# Reading the Interface Between a Nanobody and Ribosomal Protein bL28

## The target and its site

The target is bL28, a protein of the large subunit of the bacterial ribosome; the chain used here may be a single domain of it.

Target sequence: MSRKCAVTGKGVQTGNNVSHANNKSRRRWLPNLQETSLLSDTLGRMVRLRLSTNGIRTIEHKGGLDAALLDIPDARLNQDARRVKKQIQKAIEAKKATA

The site combines three kinds of surface. Strand residues Q34, T36, S37, L38, L39, G44, R45, M46 and R48 form most of it, the loop D41, T42 and L43 sits at one edge, and the helix residues I56, I59 and E60 lie alongside. It is therefore largely greasy, with charged groups around it.

The binder is a nanobody, which meets its target mainly through three loops, CDR1, CDR2 and CDR3. Residues are numbered sequentially along each chain.

Starting binder: DVQLVESGGGLVQPGGSLRLSCAASGDISRIQLMGWYRQAPGKQRELVATISKSGVLNYADSVKGRFTISRDNAKNTVYLQMNSLRPEDTAVYYCNAVVRRRGVLNDEYWGQGTLVTVSS

Folding the sequences together gives this model.
């Protein structure tokens, strides 16, 4: 139950607090979190992250996966996204060293 | 849609070499990444090597220095040169293409696989 959107920090939260008066309609309100494969141009590979619809749109607005992860503060990123961000930063530094 | 056809698999002794080919056809203009994955019996499919549209290369640590990925743009074909093969390289090798669908979303296409067996 620790699944959260990689770039917004919003998790898949079950509707645990369904009121007792609403027992006939025990729906769980699930954010539309999907395992999404995104291309990292810098890494030259696909990166899988769990993202909400808002997370995907944030990445699109910021110009793609690499740009988004570099722009978003680490505090908003989950552990998987922070790890990918570090890999991207390392790859950028390595490419500059060979320029 | 994109179709991928692998070839070049076979039986080889340890220390030997093979060259895999993957020809892409169909709507290839949106391909962003092509590469090779492999799946050994009882294991999950793992990345071996990829080449992006812009020419960025990526290799699994287990194959660095032994495998080389390349692309012939005129033929829309990606190659995997596998040298110094080891028994643990035995697997079904799958060609993969990542095709831009919309925005940052992609579709992946897979070949049928080609078997590589490294055995004395």
């Amino acid at each position: 139950m620790s699944r959260k959107c990689a770039v917004t920090g919003k998790g898949v939260q079950t509707g645990n607090n369904v009121s007792h008066a609403n027992n006939k309609s025990r729906r769980r309100w699930l954010p539309n979190l999907q395992e999404t494969s995104l291309l990292s141009d810098t890494l030259g590979r696909m990166v899988r992250l769990r993202l909400s619809t808002n997370g995907i749109r944030t990445i699109e607005h910021k110009g793609g996966l690499d740009a988004a992860l570099l722009d978003i503060p680490d505090a908003r990123l989950n552990q998987d996204a922070r790890r990918v961000k570090k890999q991207i930063q390392k790859a950028i530094e390595a490419k500059k060293a060979t320029a | 849609d994109v179709q991928l056809v692998e070839s070049g698999g076979g039986l080889v002794q340890p220390g030997g070499s093979l060259r895999l080919s993957c020809a892409a056809s169909g709507d290839i203009s949106r391909i962003q990444l092509m590469g090779w994955y492999r799946q050994a019996p009882g294991k999950q499919r793992e990345l071996v090597a990829t080449i992006s549209k812009s020419g960025v290369l990526n290799y699994a640590d287990s194959v660095k220095g032994r495998f080389t990925i390349s692309r012939d743009n005129a033929k829309n074909t990606v190659y995997l040169q596998m040298n110094s093969l080891r028994p643990e390289d035995t697997a079904v090798y799958y060609c993969n293409a990542v095709v831009r669908r919309r925005g940052v979303l992609n579709d992946e296409y897979w070949g049928q696989g080609t078997l590589v067996t490294v055995s004395s």

In the starting model, binder L33 in CDR1 rests against target L39, R45 and M46. CDR2 lies near target G44 and R45, while CDR3 reaches M46, L38 and the helix. Every structure and every binding outcome described here is computed, and none has been measured. Each mutant is built on the working design, the best-ranked version so far, and replaces it only if it ranks higher.

## The CDR3 tip near S37 and M46

The first mutant carries three CDR3 changes, R102→T, L105→F and N106→G. In the working design, R102 just grazes target E60, L105 sits against I56, and N106 lies on M46. The mutant is less likely to bind, by the model, which no longer settles on a placement for the three new residues. One plausible factor is that glycine has no side chain to lay on M46, but the changes cannot be separated.

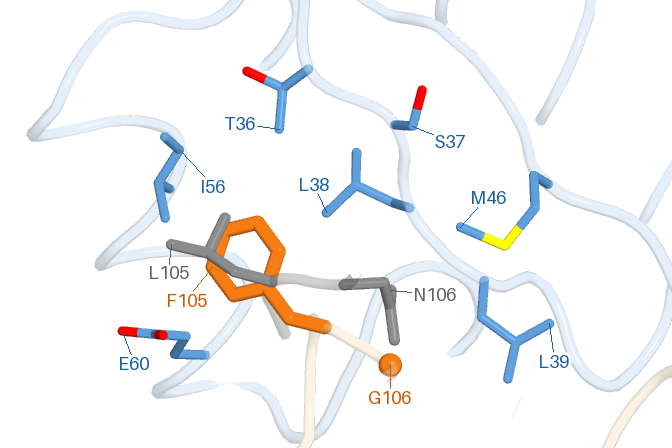
Close-up of L105→F and N106→G, with the old side chains in gray, the new ones in orange, and target residues including L38, M46 and I56 in blue. Here and below, any dashes link polar atoms that lie close in one sampled model; the text follows the consensus of the predictions, so the two can differ.

The next mutant isolates position 106 with the single change N106→A, again replacing the asparagine that lies on target M46. This change is expected to hurt. A106 makes only slight contact with S37 and M46, and a new salt bridge between binder R100 and target D41 does not make up the difference. Alanine's shorter side chain probably covers too little of M46.

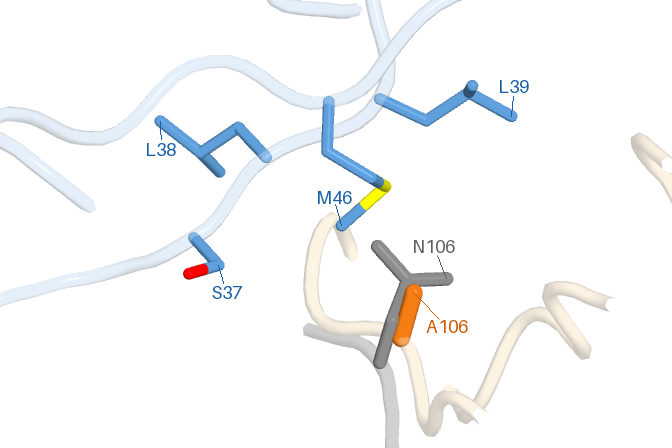
Close-up of N106→A beside target residues S37, L38, L39 and M46.

Another mutant pairs R102→K with N106→D, so the arginine grazing E60 keeps its positive charge while the asparagine on M46 gains a negative one. The result is a predicted loss, and neither new residue is placed with confidence. A charged aspartate is likely a poor partner for the greasy M46, although the lysine may contribute.

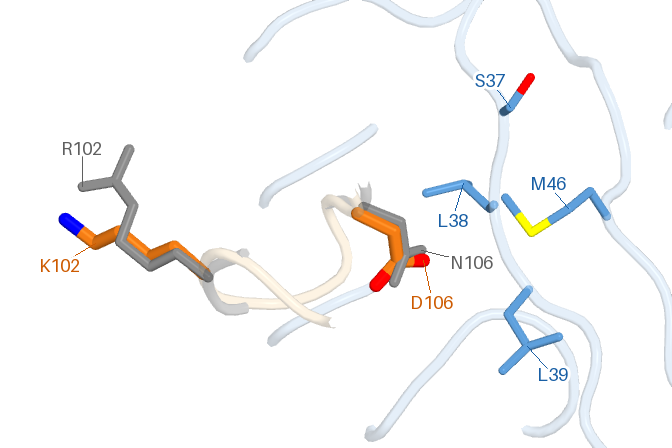
Close-up of N106→D and R102→K, with target residues S37, L38, L39 and M46.

## CDR1 on the L39 and M46 surface

Attention moves to CDR1 with a single change, L33→S. The original leucine touches target L39, R45 and M46. By the model, the serine mutant is less likely to bind, and S33 has no reliable position from which to read contacts. A small, polar side chain presumably cannot replace leucine's greasy contact.

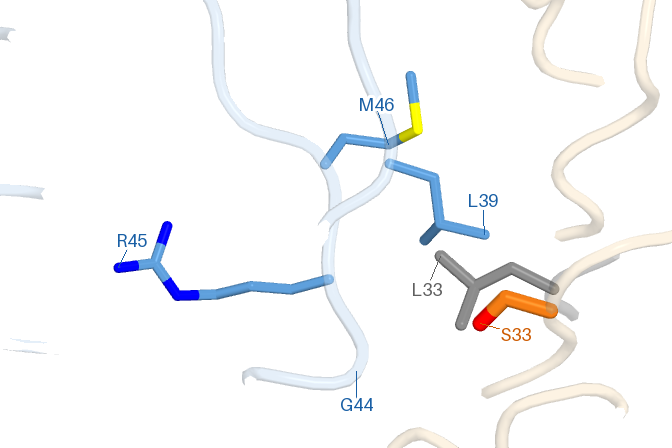
Close-up of L33→S, with target residues L39, G44, R45 and M46.

The following mutant combines L33→V with N106→E, altering both the CDR1 leucine and the CDR3 asparagine that meet at target M46. The modelled interaction gets much weaker, and neither replacement is confidently placed. Glutamate's charge may suit M46 badly, but valine's share of the loss remains unknown.

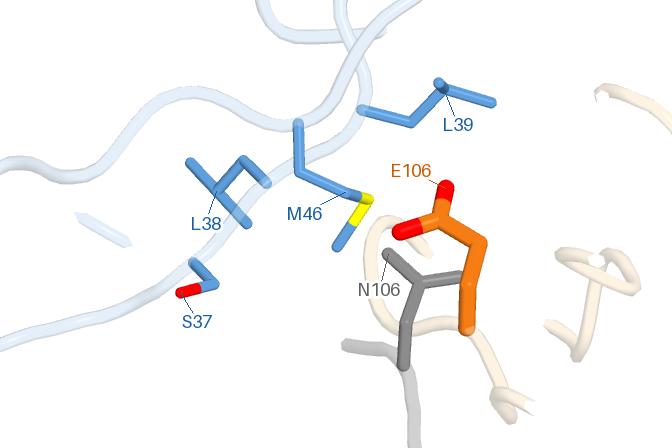
Close-up of N106→E near target residues S37, L38, L39 and M46.

Four changes come together in the next mutant: L33→Y, N58→S, G103→A and E108→F. The old L33 covers L39, R45 and M46, N58 in CDR2 rests on R45, and G103 and E108 make slight contact with E60 and S37. A large predicted loss follows, with no dependable placement for any of the four. Tyrosine may be too bulky for leucine's place, though no single change can be blamed.

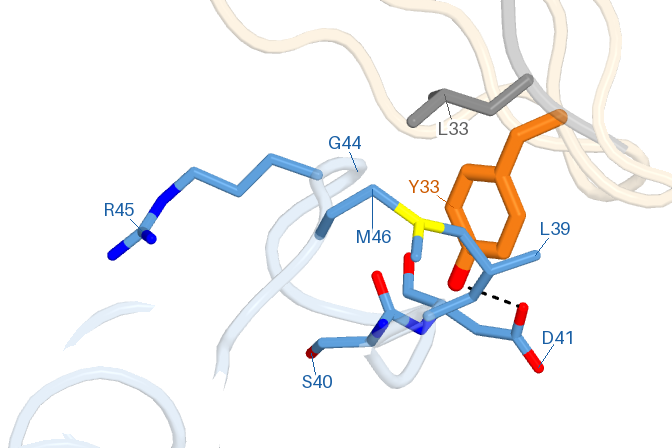
Close-up of L33→Y, with target residues including L39, G44, R45 and M46.

## CDR2 beside the D41 to G44 loop

In CDR2, the single change S54→H replaces a serine that only brushes target D41. Predicted binding is about the same, so the working design stays as it is. H54 finds no lasting contact with the target, and since the serine offered little, there was probably little to lose.

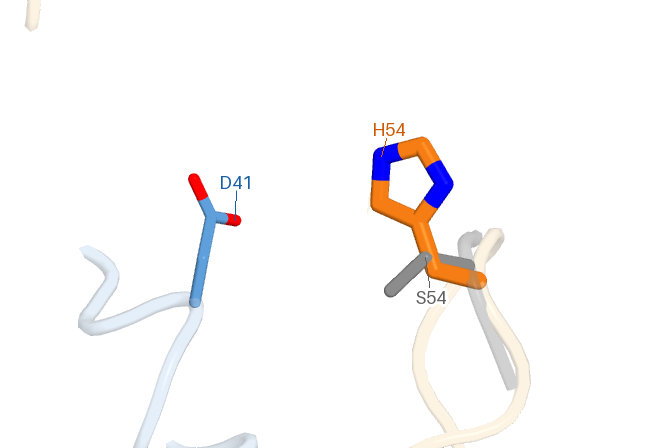
Close-up of S54→H beside target residue D41.

Two positions along, V56→T alters a valine that rests on target G44. This single change brings a predicted gain, and T56 enters the working design. Its side chain hydrogen-bonds to the backbone of D41, and binder S52 now hydrogen-bonds to D41 as well, while N106 loses its contact with M46. Threonine's hydroxyl, which valine lacks, may account for the improvement.

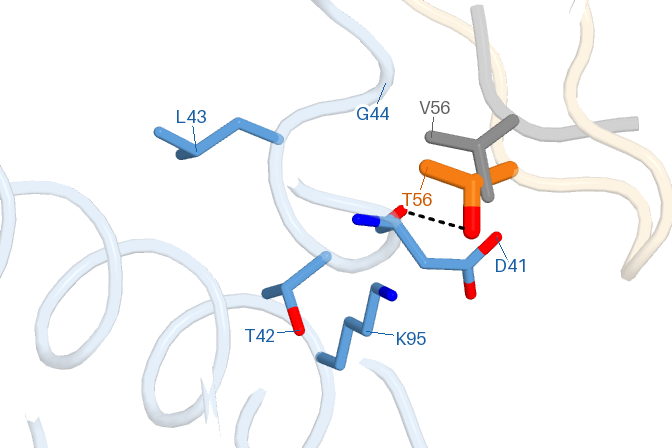
Close-up of V56→T, with target residues including D41, L43 and G44.

## CDR2 and CDR3 across the strands

The next mutant joins S52→T in CDR2 with V98→A and V104→P in CDR3. Here S52 hydrogen-bonds to target D41, V98 touches M46, and V104 covers L38, I59 and E60. The model expects the trio to help, and all three changes are carried forward. T52 keeps the hydrogen bond and adds contact with D41 and G44, A98 still reaches M46, and P104 extends to I56. Proline's greasy surface seems at home here, but the gain belongs to the set.

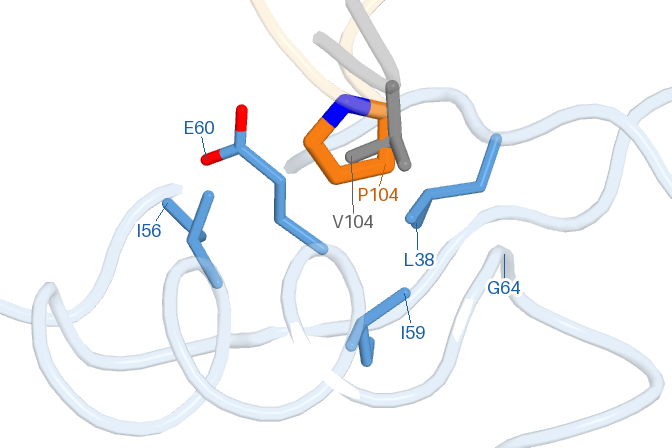
Close-up of V104→P, with target residues L38, I56, I59, E60 and G64.

On this new background, a mutant combines S54→K, P104→T, L105→Y and N106→G. S54 now hydrogen-bonds to target D41, P104 spans L38, I56, I59 and E60, and L105 touches T36 and I56. N106 hydrogen-bonds to S37 through both backbone and side chain and rests on M46. The mutant is far less likely to bind, by the model, and none of the new residues is confidently placed. Glycine's missing side chain may be part of the problem, but four changes blur the cause.

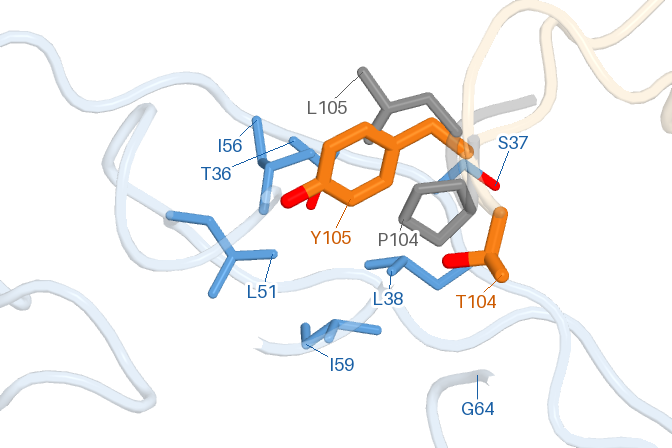
Close-up of P104→T and L105→Y, with the variant laid onto the earlier design's pose and target residues including T36, L38, I56 and I59.

The following mutant restores valine with T56→V and adds L105→I. T56 has been hydrogen-bonding to the D41 backbone and touching D41 and G44, while L105 meets T36 and I56. Predicted binding improves, and both changes join the working design. V56 keeps only G44, I105 keeps both of its partners, and T52 loses its contact with D41. These contacts do not explain the gain, though they suggest that the T56 hydrogen bond is dispensable.

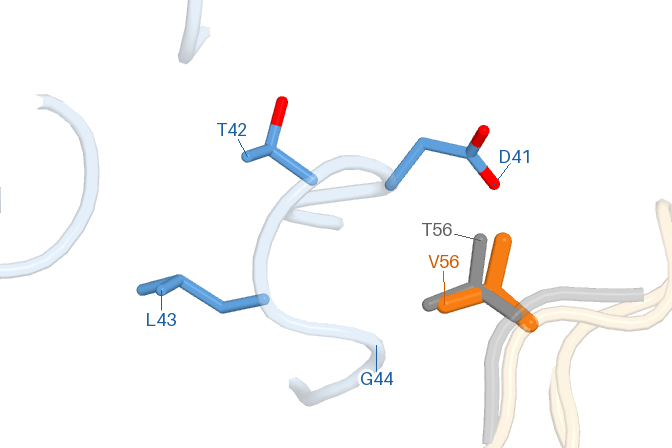
Close-up of T56→V, with target residues D41, T42, L43 and G44.

Next come T50→S, R101→L, I105→L and N106→Y. T50 hydrogen-bonds to the backbone of target G44, R101 has no steady target contact, I105 touches T36 and I56, and N106 holds S37 and M46. The modelled interaction gets stronger, so the four changes are kept. S50 preserves its hydrogen bond, L101 stays clear of the target, and L105 adds L38. Y106 keeps the backbone hydrogen bond to S37 and spreads over S37, L38, L39 and M46. Tyrosine's large aromatic side chain is a likely contributor, though not an isolated one.

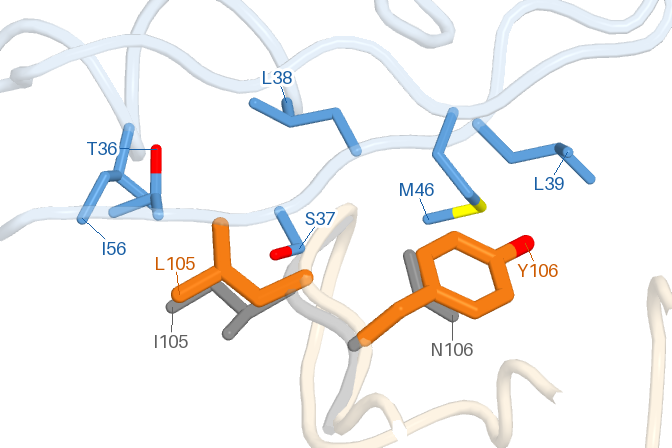
Close-up of N106→Y and I105→L, with target residues including S37, L38, L39, M46 and I56.

## CDR3 toward the helix

A further mutant pairs L57→I, at a CDR2 position that only skims target L43, with P104→V, where proline covers L38, I56, I59 and E60. The model sees no real difference, and the working design is unchanged. I57 behaves as leucine did, and V104 gives up only I56. Both residues at 104 are nonpolar, which may be why the exchange is tolerated.

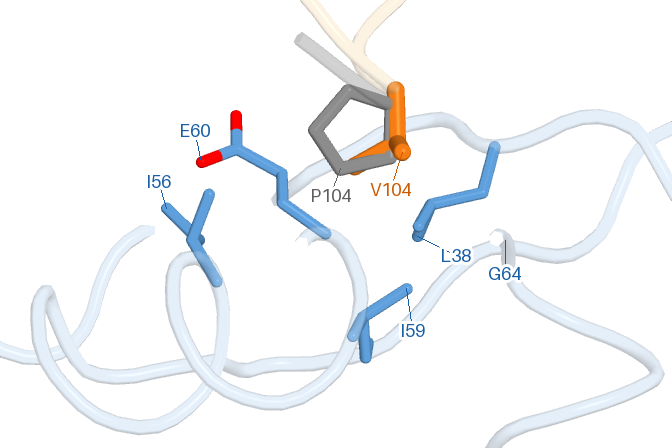
Close-up of P104→V, with target residues L38, I56, I59, E60 and G64.

Another mutant brings L33→I, A98→G, L105→Y and E108→I. L33 still covers L39, R45 and M46, A98 touches M46, and L105 meets T36, L38 and I56. E108 hydrogen-bonds to S37 and forms a salt bridge with R48. Together the changes are expected to hurt badly, and no new residue has a trustworthy position. Isoleucine cannot match glutamate's charge pairing with R48, a possible but unisolated cause.

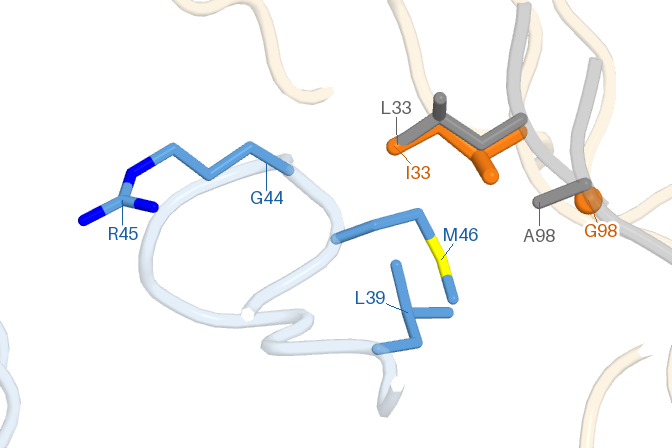
Close-up of L33→I and A98→G, with target residues L39, G44, R45 and M46.

The next mutant combines G103→Q, L105→F and Y106→L. G103 skims target E60, L105 touches T36, L38 and I56, and Y106 covers S37, L38, L39 and M46. A large predicted loss results, even though the contacts look healthy: F105 adds I59 and E60, L106 keeps all of tyrosine's partners, and binder R102 gains a salt bridge with E60. N58 does lose its hydrogen bond to L43, and P104 its contacts with I56 and E60, but the contacts do not clearly explain so large a drop.

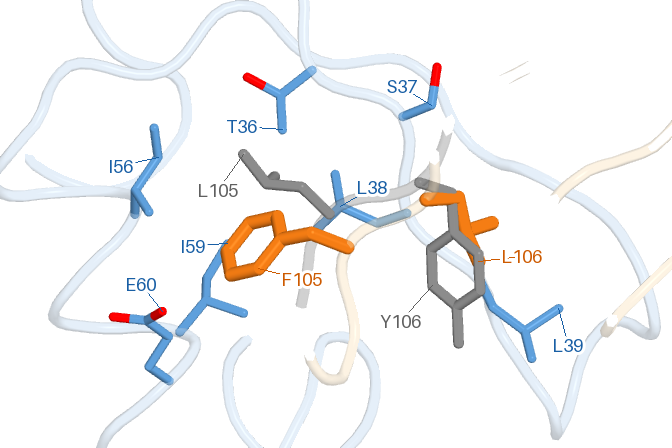
Close-up of L105→F and Y106→L, with target residues including S37, L38, M46's neighbor L39, I56 and E60.

The last mutant carries Q32→L, R102→S and P104→T. Q32 and R102 lightly touch target L39 and Q34, while P104 spans L38, I56, I59 and E60. The modelled interaction becomes much weaker, and the new residues cannot be placed reliably. Threonine's added polarity may suit the greasy helix side poorly, though the other changes could share the blame.

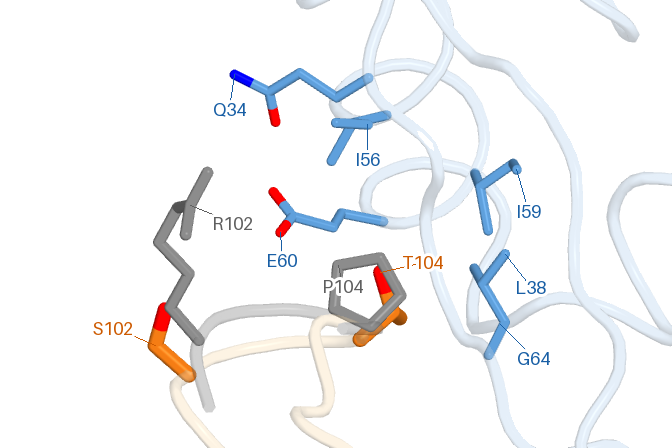
Close-up of P104→T and R102→S, with target residues including Q34, L38, I56, I59 and E60.

## The complete complex

The best design overall is the working design that gained S50, L101, L105 and Y106. Compared with the start, it also keeps T52, A98 and P104, while positions 56 and 105 have returned to valine and leucine. Its predicted binding is far better than the starting design's, and its interface is modelled with confidence.

Final binder: DVQLVESGGGLVQPGGSLRLSCAASGDISRIQLMGWYRQAPGKQRELVASITKSGVLNYADSVKGRFTISRDNAKNTVYLQMNSLRPEDTAVYYCNAAVRLRGPLYDEYWGQGTLVTVSS

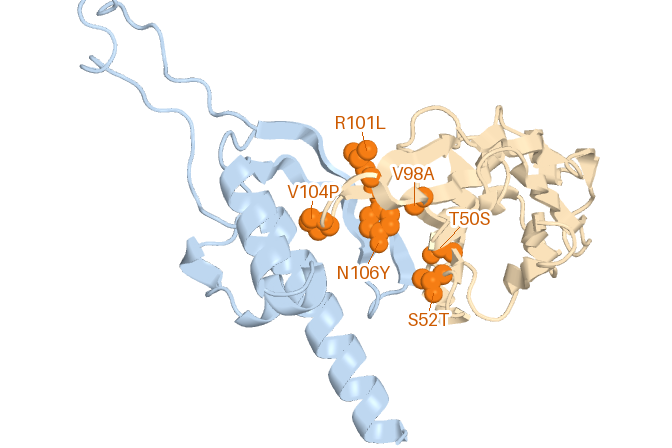
The whole final complex, with the target in pale blue, the binder in pale orange, and the side chains that differ from the start as orange spheres.

## What this target wants from a binder

The predictions favor a greasy center. Leucine at binder position 33 suits target L39, R45 and M46: serine alone weakens predicted binding, and valine, tyrosine and isoleucine appear only in mutants that fare much worse. At 104, proline or valine suits L38 and the helix, whereas threonine appears in two heavy predicted losses, each alongside other changes. At 105, leucine and isoleucine both occur in improved designs, while phenylalanine and tyrosine occur only in losing combinations.

Position 106 favors a side chain broad enough to cover S37 and M46. Tyrosine arrives with a predicted gain. Alanine alone hurts, and glycine, aspartate, glutamate and leucine all belong to losing mutants, though never alone.

Around this center, polar contacts matter in places. Serine or threonine at 50 can hydrogen-bond to the G44 backbone, and threonine at 52 works within an improved set. Position 56 accepts valine or threonine, depending on the background. Glutamate at 108 pairs with R48, and its two greasy replacements both sit in failed combinations, so keeping the acid is the cautious choice. What the predictions advise against is charge or lost bulk over M46, and polarity where the binder meets L38 and the helix.